Q: The target is a DUF2642 domain-containing protein from Bacillales, with this sequence: MSHIEWTLSDPFVYQGLLELEGEMIGIQTTRGTLRGKLESVQPDHIMVEMGGRLFSVRVAQIIWFYRDEDDKKHHE

The starting antibody Fv, numbered sequentially along each chain, is: VH: EVQLVESGGGLVQPDGSLRLSCAVSGYSSSDIFYLNWIRQTPGKGLEWVASVNLSGFAKYNPSVKGRITISRDGSKNTFYLQMNSLRAEDTAVYYCAKLSLINYILGLDVWGQGTLVTVSS VL: DIQLTQSPSSLSASVGDRVTITCRASKSISSNVNKGLNWYQQKPGRAPKLLIYAASNLYSGVPSRFSGSGSGTHFTLTISSLQPEDFATYYCQQSDRLLLTFGQGTKVEIK

The two are predicted to dock like this:
């Protein structure tokens, strides 16, 4: 079946997010900070799980992100 | 067009070491790509070993953790697989392969010809 | 860690036959854009080559007799009219968190 074609505005940001998929991360957005598990990465948004709830976060609204270093329970 | 050529295979003693090379040509540094090592045996088929991006971020199959290092020569278009403490089960044809975004989907779209590693006791 | 199990392990078929190969995943494979179940063809003495990406999309240059379908834990590769050059082993593959897993392979032999 057909797939949605995407245009990557920030390809290396996308690459960085892909490399953290499944890990606990922190994210600075234009409206505030999120901390949670990075459950999925798509070209225009990510899904972050916090407190049992999935949040859809636009990649265009991410200013910076990082691996949460206090979390030693990351998956491989 | 992207081309991958493996080298460095051969016969090695158990508990020995070997370094495989993958020479890469024809790619754009502006592209997202991951260089992967994948090995193949008649009994286990295809098995992923390790991957690395252009900046050195690497991931490894847990089955080879602590014995294998993947790396890149930053001044050359060459990627390496350093294998230590080799065992009989490491005998395989080793391929390097490029994992790329194809319409934003990850796929192994370019493969080398393979290099044989034999661990004999 | 996602395990992929293919069936059958091998099959024999005649030119012109419809052939179906199944891949089952131990965990559901996301239908997200950057993930999915891929299929590869490997002829004897050669490296694998990509046939199908994200369950159902034909890679460039692959004949239209190849198709893929499925979602979740159940995926199929179909060759609608088997040709002599389709003698090969077929592998399914997935990437979860950049960790790659392959099925054990299905060998297709032409009678």
């Amino acid at each position: 079946m057909s797939h949605i074609e995407w245009t990557l505005s920030d390809p290396f940001v996308y690459q960085g997010l892909l490399e953290l998929e499944g890990e606990m991360i922190g994210i600075q957005t234009t409206r505030g900070t999120l901390r949670g598990k990075l459950e999925s990465v798509q070209p225009d948004h990510i899904m972050v799980e916090m407190g049992g709830r999935l949040f859809s976060v636009r990649v265009a609204q991410i200013i910076w992100f990082y691996r949460d270093e206090d979390d030693k329970k990351h998956h491989e | 067009e992207v081309q991958l050529v493996e080298s460095g295979g051969g016969l090695v003693q158990p508990d020995g070491s070997l370094r495989l090379s993958c020479a890469v040509s024809g790619y754009s540094s502006s592209d997202i790509f991951y260089l992967n090592w994948i090995r193949q045996t008649p009994g286990k088929g295809l098995e992923w070993v390790a991957s690395v991006n252009l900046s050195g971020f690497a991931k490894y199959n847990p089955s080879v953790k602590g014995r294998i290092t993947i790396s890149r020569d930053g001044s050359k278009n060459t990627f390496y697989l350093q294998m230590n403490s080799l065992r009989a089960e490491d005998t395989a044809v080793y391929y390097c392969a490029k994992l790329s975004l194809i319409n934003y989907i990850l796929g192994l779209d370019v493969w080398g010809q393979g290099t044989l590693v034999t661990v004999s006791s | 860690d996602i395990q992929l199990t293919q069936s059958p392990s091998s099959l024999s078929a005649s030119v012109g036959d419809r052939v179906t190969i199944t891949c089952r995943a131990s965990k559901s494979i996301s239908s997200n854009v950057n993930k999915g179940l891929n299929w590869y063809q490997q002829k004897p003495g050669r490296a694998p080559k990509l046939l199908i990406y994200a369950a159902s999309n034909l890679y460039s240059g692959v004949p239209s007799r190849f198709s893929g379908s499925g979602s979740g834990t159940h995926f199929t590769l179909t060759i609608s009219s088997l040709q002599p050059e389709d003698f090969a082993t077929y592998y399914c593959q997935q990437s979860d968190r950049l960790l790659l897993t392959f099925g054990q392979g299905t060998k297709v032999e032409i009678k």

A: All the structures and binding effects discussed here are predicted by computation, not measured.

Q: What do heavy-chain Phe57Arg and light-chain Ala54Ile and Leu98Glu do together?

A: Predicted affinity decreases, so the starting design stays. Phe57 in CDR-H2 and Leu98 in CDR-L3 both rest against target Glu19, while Ala54 makes no lasting contact. The mutant cannot be placed reliably, leaving its contacts unknown. Glu98 may repel Glu19, but the swaps cannot be separated.

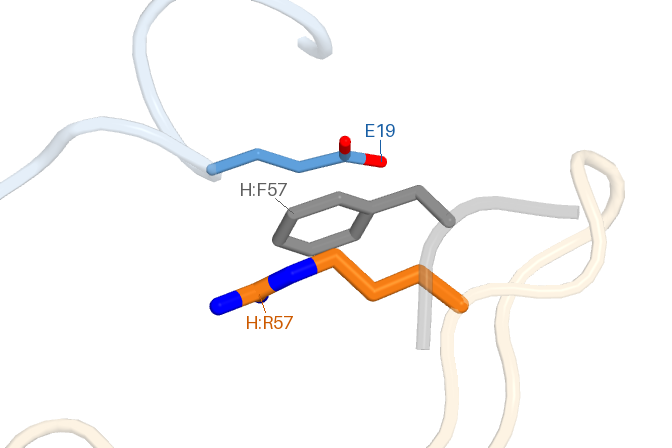
Heavy-chain Phe57Arg is shown with target Glu19, with the old side chain gray, the new one orange and target residues blue. In every panel, a dashed line is a polar contact in that particular model; the text goes by what most predictions agree on, which may be fewer bonds.

Q: What about heavy-chain Ser30Thr and Asn53Asp with light-chain Val33Ala?

A: This mutant is predicted to be neutral and is not kept. Thr30 only grazes target Phe12, as serine does, and the smaller Ala33 still packs against target Pro43. In CDR-H2, Asp53 replaces a hydrogen bond to target Glu19 with a nearby like charge. That looks unfavorable, yet no net cost appears.

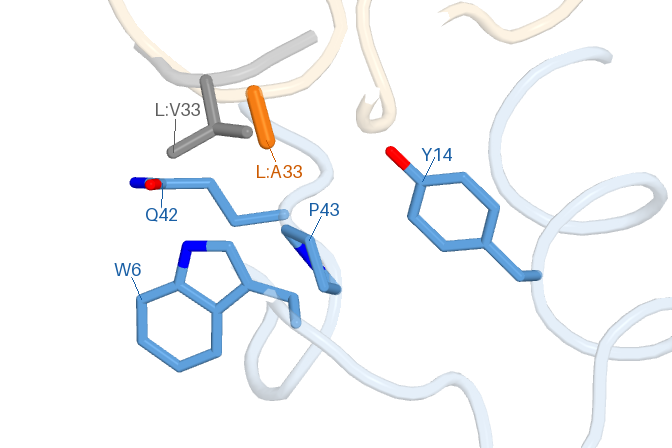
Light-chain Val33Ala is shown with target Trp6, Tyr14, Gln42 and Pro43.

Q: How do heavy-chain Tyr34Arg and Tyr104Asp fare with light-chain Asn34Asp?

A: They are predicted to be deleterious and are dropped. Tyr34 packs against target Gln15 and Glu19, hydrogen bonding to the latter, and Tyr104 covers target Trp6, Thr7, Leu8 and Pro43. Asn34 hydrogen bonds to target Tyr14 and the Val41 backbone. No dependable pose emerges, perhaps because three fitted, neutral side chains become charged at once.

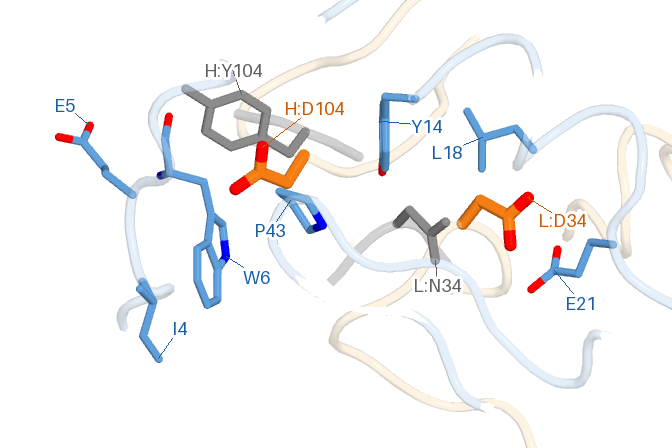
Heavy-chain Tyr104Asp and light-chain Asn34Asp are overlaid on the earlier pose, near target Trp6, Tyr14, Leu18 and Pro43.

Q: And heavy-chain Ile105Arg with light-chain Asn32Asp?

A: Predicted affinity is about unchanged, and the starting design remains. Neither residue at CDR-H3 position 105 holds on to the target. In CDR-L1, Asp32 keeps the hydrogen bond to target Ser40, loses the packing on Gln42 and sits near the like-charged Glu21. An acid seems tolerable here.

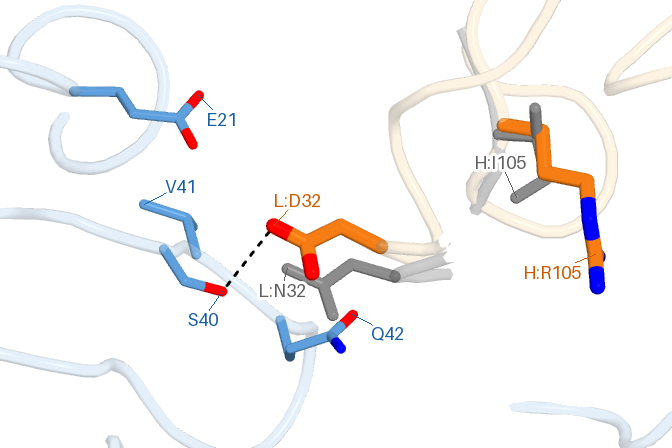
Light-chain Asn32Asp and heavy-chain Ile105Arg are shown with target Glu21, Ser40, Val41 and Gln42.

Q: What happens with heavy-chain Ile32Ser and Phe57Leu?

A: Predicted affinity decreases, so neither is kept. Ile32 in CDR-H1 lies against Pro11 and Gln15 of the target helix, and Phe57 against Glu19. The mutant's placement is uncertain, but both replacements are smaller and plausibly cover less of the helix.

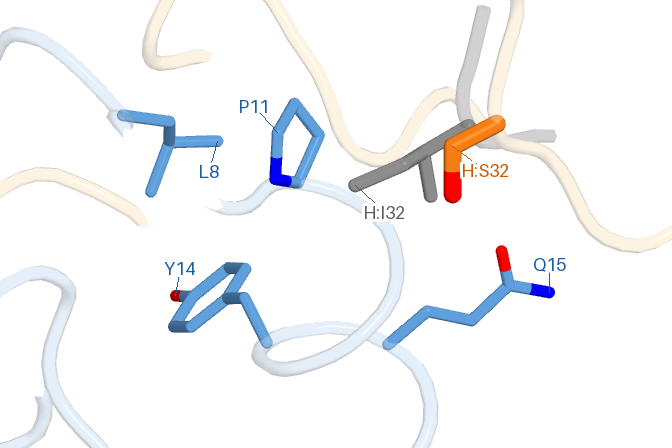
Heavy-chain Ile32Ser is overlaid on the earlier pose, with target Leu8, Pro11, Tyr14 and Gln15.

Q: What comes of heavy-chain Lys59Glu with light-chain Ser56Phe and Arg97Ile?

A: The combination is predicted to be deleterious and is set aside. Lys59 brushes target Glu19, Ser56 has no stable contact, and Arg97 in CDR-L3 packs against target Glu21 and Gly22, near Lys37. No reliable complex is modelled. Losing two positive charges and adding a negative one may suit this acidic surface poorly.

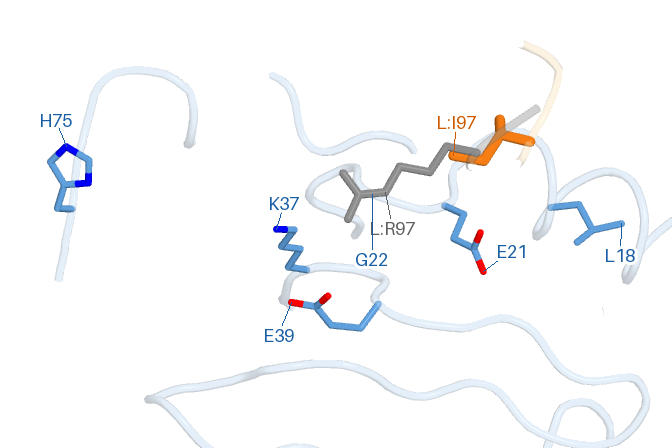
Light-chain Arg97Ile is shown with target Glu21, Gly22, Lys37 and Glu39.

Q: Suppose tyrosines come in, as heavy-chain Ser30Tyr and light-chain Asn34Tyr and Arg97Tyr?

A: Predicted affinity decreases, and the starting design is still the best design so far. How this mutant sits is unclear. A bulky ring at 34 probably cannot reproduce asparagine's bonds to target Tyr14 and Val41, though replacing Arg97, or Ser30 beside target Phe12, could also matter.

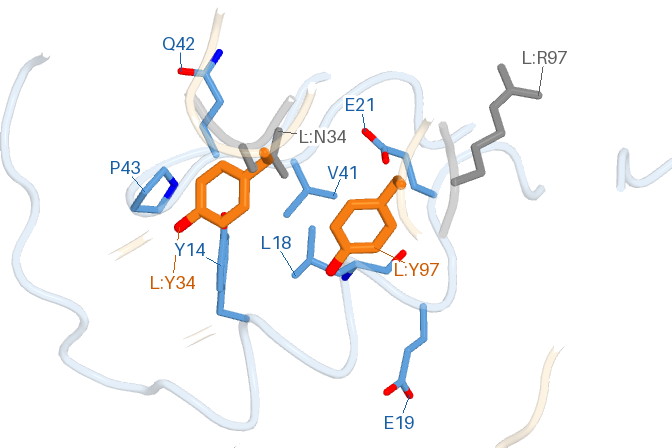
Light-chain Asn34Tyr and Arg97Tyr are overlaid on the earlier pose, with target Tyr14, Leu18, Glu21 and Val41.

Q: What about light-chain Lys35Gly, Arg97Thr and Leu99Phe?

A: These swaps are predicted to be deleterious and are discarded. Lys35 forms a salt bridge with target Glu21, which Arg97 also touches, while Leu99 has no steady partner. The new contacts cannot be determined, but removing both positive side chains around Glu21 is a plausible cause.

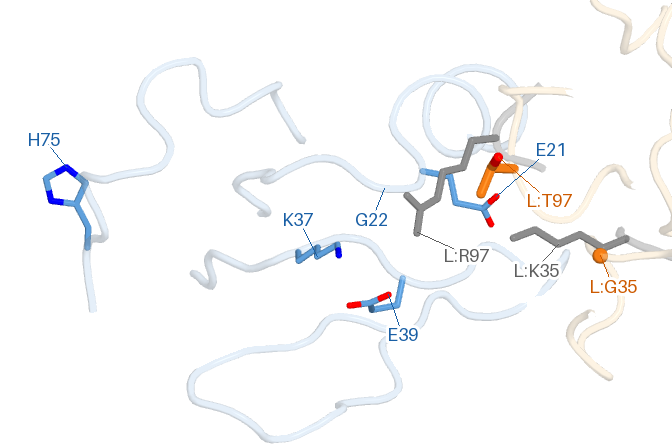
Light-chain Arg97Thr and Lys35Gly are shown with target Glu21, Gly22, Lys37 and Glu39.

Q: How does a mutant with heavy-chain Tyr34Trp and Phe57Lys and light-chain Asn32Glu do?

A: Predicted affinity increases, making it the best design so far. Trp34 in CDR-H1 keeps tyrosine's packing on target Gln15 and Glu19, and its hydrogen bond to Glu19, with a broader ring. Glu32 retains the contacts with target Ser40 and Gln42, though it lies near Glu21. Lys57 gives up the Glu19 packing and approaches the like-charged target Arg67. Meanwhile, heavy-chain Lys59 gains a salt bridge to target Glu23 and a bond to the Glu19 backbone. No single swap can take the credit.

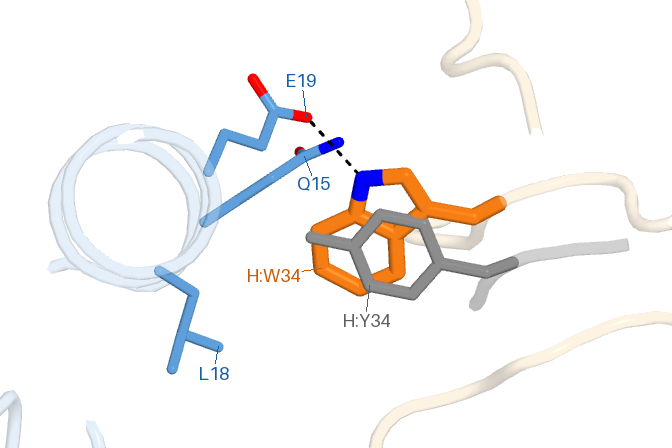
Heavy-chain Tyr34Trp is shown with target Gln15, Leu18 and Glu19.

Q: From there, what do heavy-chain Ile32Leu and Lys57Phe and light-chain Glu32Asp do?

A: Predicted affinity decreases, so they are not carried forward. Leu32 touches the same target residues as isoleucine: Pro11, Phe12 and Gln15. Phe57 regains Glu19, and Asp32 keeps glutamate's contacts. Light-chain Arg97 gains a salt bridge to target Glu39, but heavy-chain Lys59 loses its bridge to Glu23, and light-chain Asp96 comes near Glu21. These mixed changes do not clearly explain the decline.

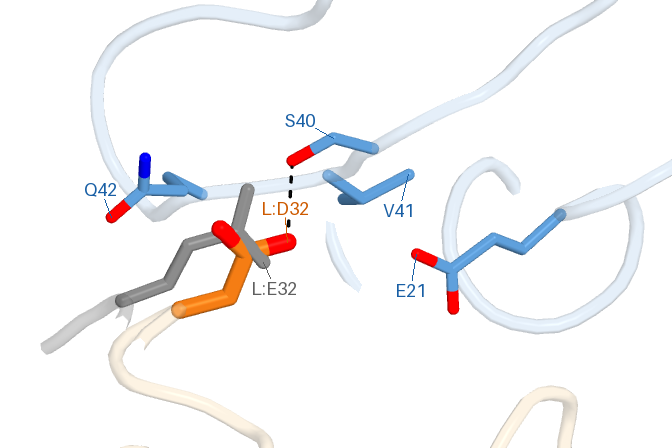
Light-chain Glu32Asp is shown with target Glu21, Ser40, Val41 and Gln42.

Q: And light-chain Val33Leu with Asn34Leu?

A: Predicted affinity decreases sharply, and the pair is rejected. In CDR-L1, Val33 fits against target Trp6 and Pro43, and Asn34 bonds to Tyr14 and the Val41 backbone. The mutant has no trustworthy pose. Leucine's side chain cannot make those hydrogen bonds, and extra bulk at 33 may add crowding.

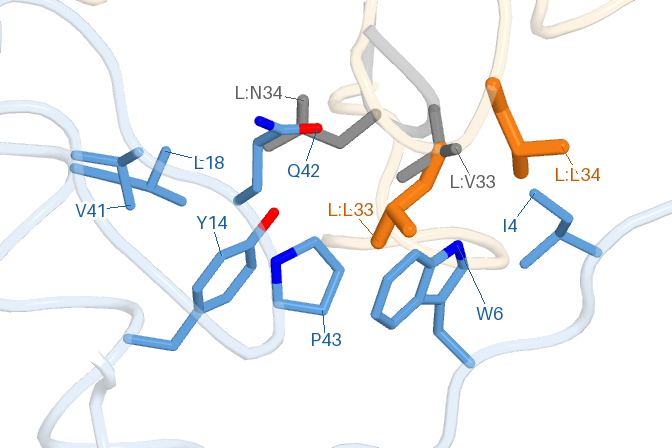
Light-chain Val33Leu and Asn34Leu are overlaid on the earlier pose, with target Trp6, Tyr14, Val41 and Pro43.

Q: What if heavy-chain Lys57Phe and light-chain Glu32Asp come with heavy-chain Tyr104Gly?

A: This mutant is predicted to be beneficial and becomes the best design so far. Phe57 again packs on target Glu19, Asp32 holds Ser40 and Gln42, and the Arg97 bridge to Glu39 again appears as the Lys59 bridge to Glu23 goes. Gly104 loses tyrosine's contacts with target Trp6, Leu8, Tyr14 and Pro43, so contacts alone do not explain the gain. Since the other two swaps fare worse alongside Ile32Leu, keeping heavy-chain Ile32, giving CDR-H3 a flexible glycine, or both may make the difference.

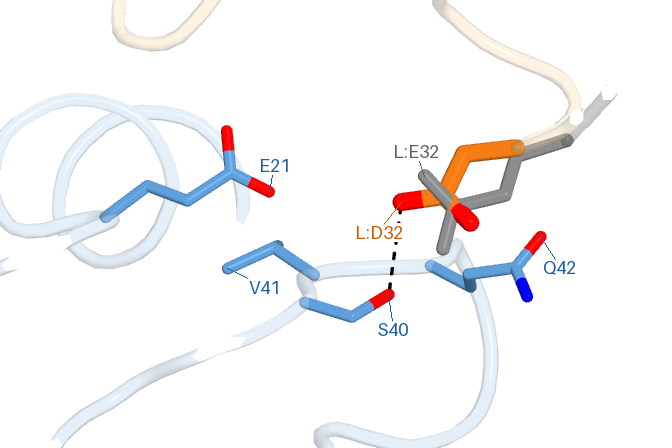
Light-chain Glu32Asp is shown beside target Glu21, Ser40, Val41 and Gln42.

Q: What do heavy-chain Asp31Glu and Asn53Ser do on that background?

A: Predicted affinity increases, and both join the best design so far. Glu31, like aspartate, only skims target Phe12, while Ser53 keeps the hydrogen bond to target Glu19 with a shorter side chain. Light-chain Arg97 adds a bond to the target's Glu39 backbone as heavy-chain Lys59 loses its bond to the Glu19 backbone. The Fv may settle more comfortably, through either swap.

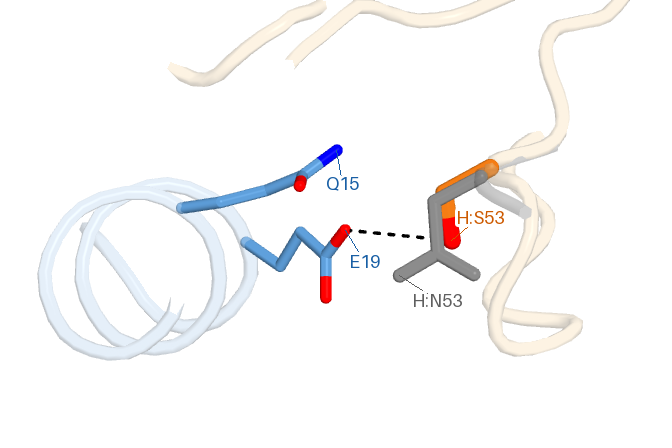
Heavy-chain Asn53Ser is shown with target Gln15 and Glu19.

Q: How about heavy-chain Ser30Asp and Ser53Ile?

A: They are predicted to be deleterious and are not adopted. Position 30 stays marginal, beside target Phe12. Ile53 packs on target Glu19 but loses serine's hydrogen bond. Heavy-chain Leu54 and Lys59 gain bonds to Glu19, yet Phe57 loses its packing there, and light-chain Arg97 its bond to the Glu39 backbone. The branched side chain may disturb the fit.

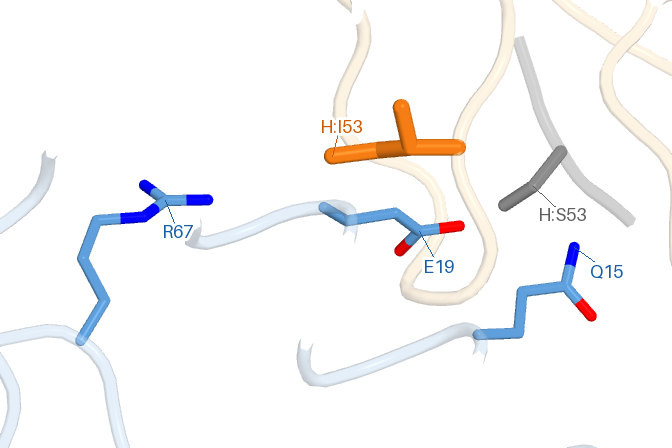
Heavy-chain Ser53Ile is shown with target Gln15, Glu19 and Arg67.

Q: What do heavy-chain Ser30Leu and Asn103Phe give?

A: Predicted affinity decreases, so the best design so far stands. Leu30 still hardly reaches target Phe12. Phe103 in CDR-H3 packs against target His3, where asparagine has no lasting contact, but light-chain Arg97 again loses its bond to the Glu39 backbone. An added contact at the edge may not repay a small shift elsewhere.

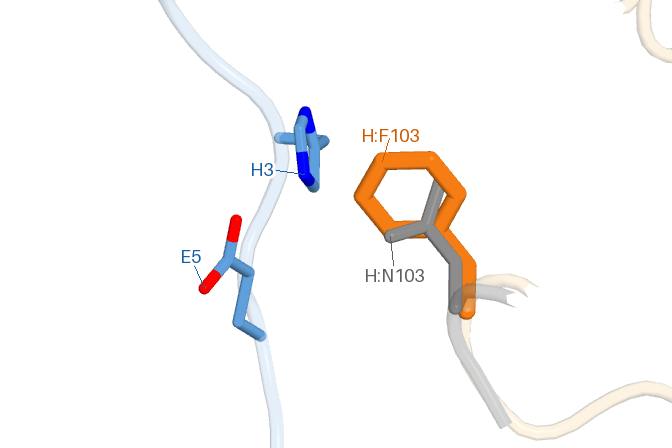
Heavy-chain Asn103Phe is shown with target His3 and Glu5.

Q: Which design is best overall?

A: It carries heavy-chain Asp31Glu, Tyr34Trp, Asn53Ser and Tyr104Gly and light-chain Asn32Asp, with heavy-chain Phe57 restored. It is predicted to bind far better than the start, although its modelled interface is only moderately certain. Its sequence is: VH: EVQLVESGGGLVQPDGSLRLSCAVSGYSSSEIFWLNWIRQTPGKGLEWVASVSLSGFAKYNPSVKGRITISRDGSKNTFYLQMNSLRAEDTAVYYCAKLSLINGILGLDVWGQGTLVTVSS VL: DIQLTQSPSSLSASVGDRVTITCRASKSISSDVNKGLNWYQQKPGRAPKLLIYAASNLYSGVPSRFSGSGSGTHFTLTISSLQPEDFATYYCQQSDRLLLTFGQGTKVEIK

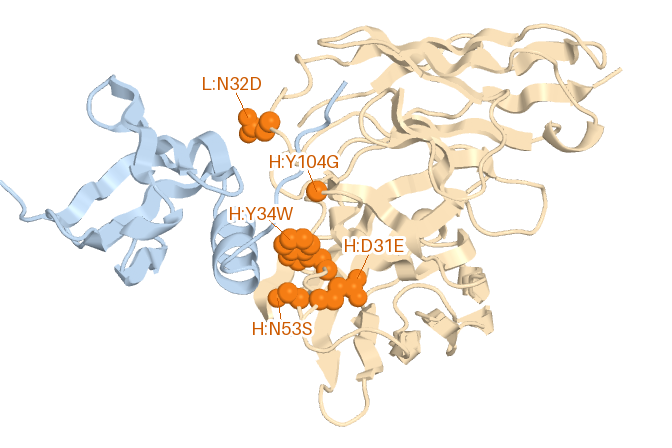
The whole final complex is shown with the target pale blue, the binder pale orange and side chains that differ from the start as orange spheres.

Q: What does this target want from a binder?

A: The predictions favor covering the target helix from Pro11 to Glu19 with hydrophobic and aromatic side chains: heavy-chain Ile32, Trp34, Phe57 and Leu101, plus light-chain Leu98. Target Glu19 takes hydrogen bonds from Trp34 and the small, polar heavy-chain Ser53. Heavy-chain position 104 needs no ring.

On the light chain, they favor a hydrogen-bonding residue at 32 for target Ser40, a compact nonpolar one at 33 for Trp6 and Pro43, and Asn34 for Tyr14 and the Val41 backbone. The positive Lys35 and Arg97 pair with target Glu21 and Glu39.

Because the swaps come in groups, the cautions are inferences. The predictions argue against replacing light-chain Asn34, removing those positive charges, changing heavy-chain Ile32, or putting a bulky hydrophobic side chain at heavy-chain 53.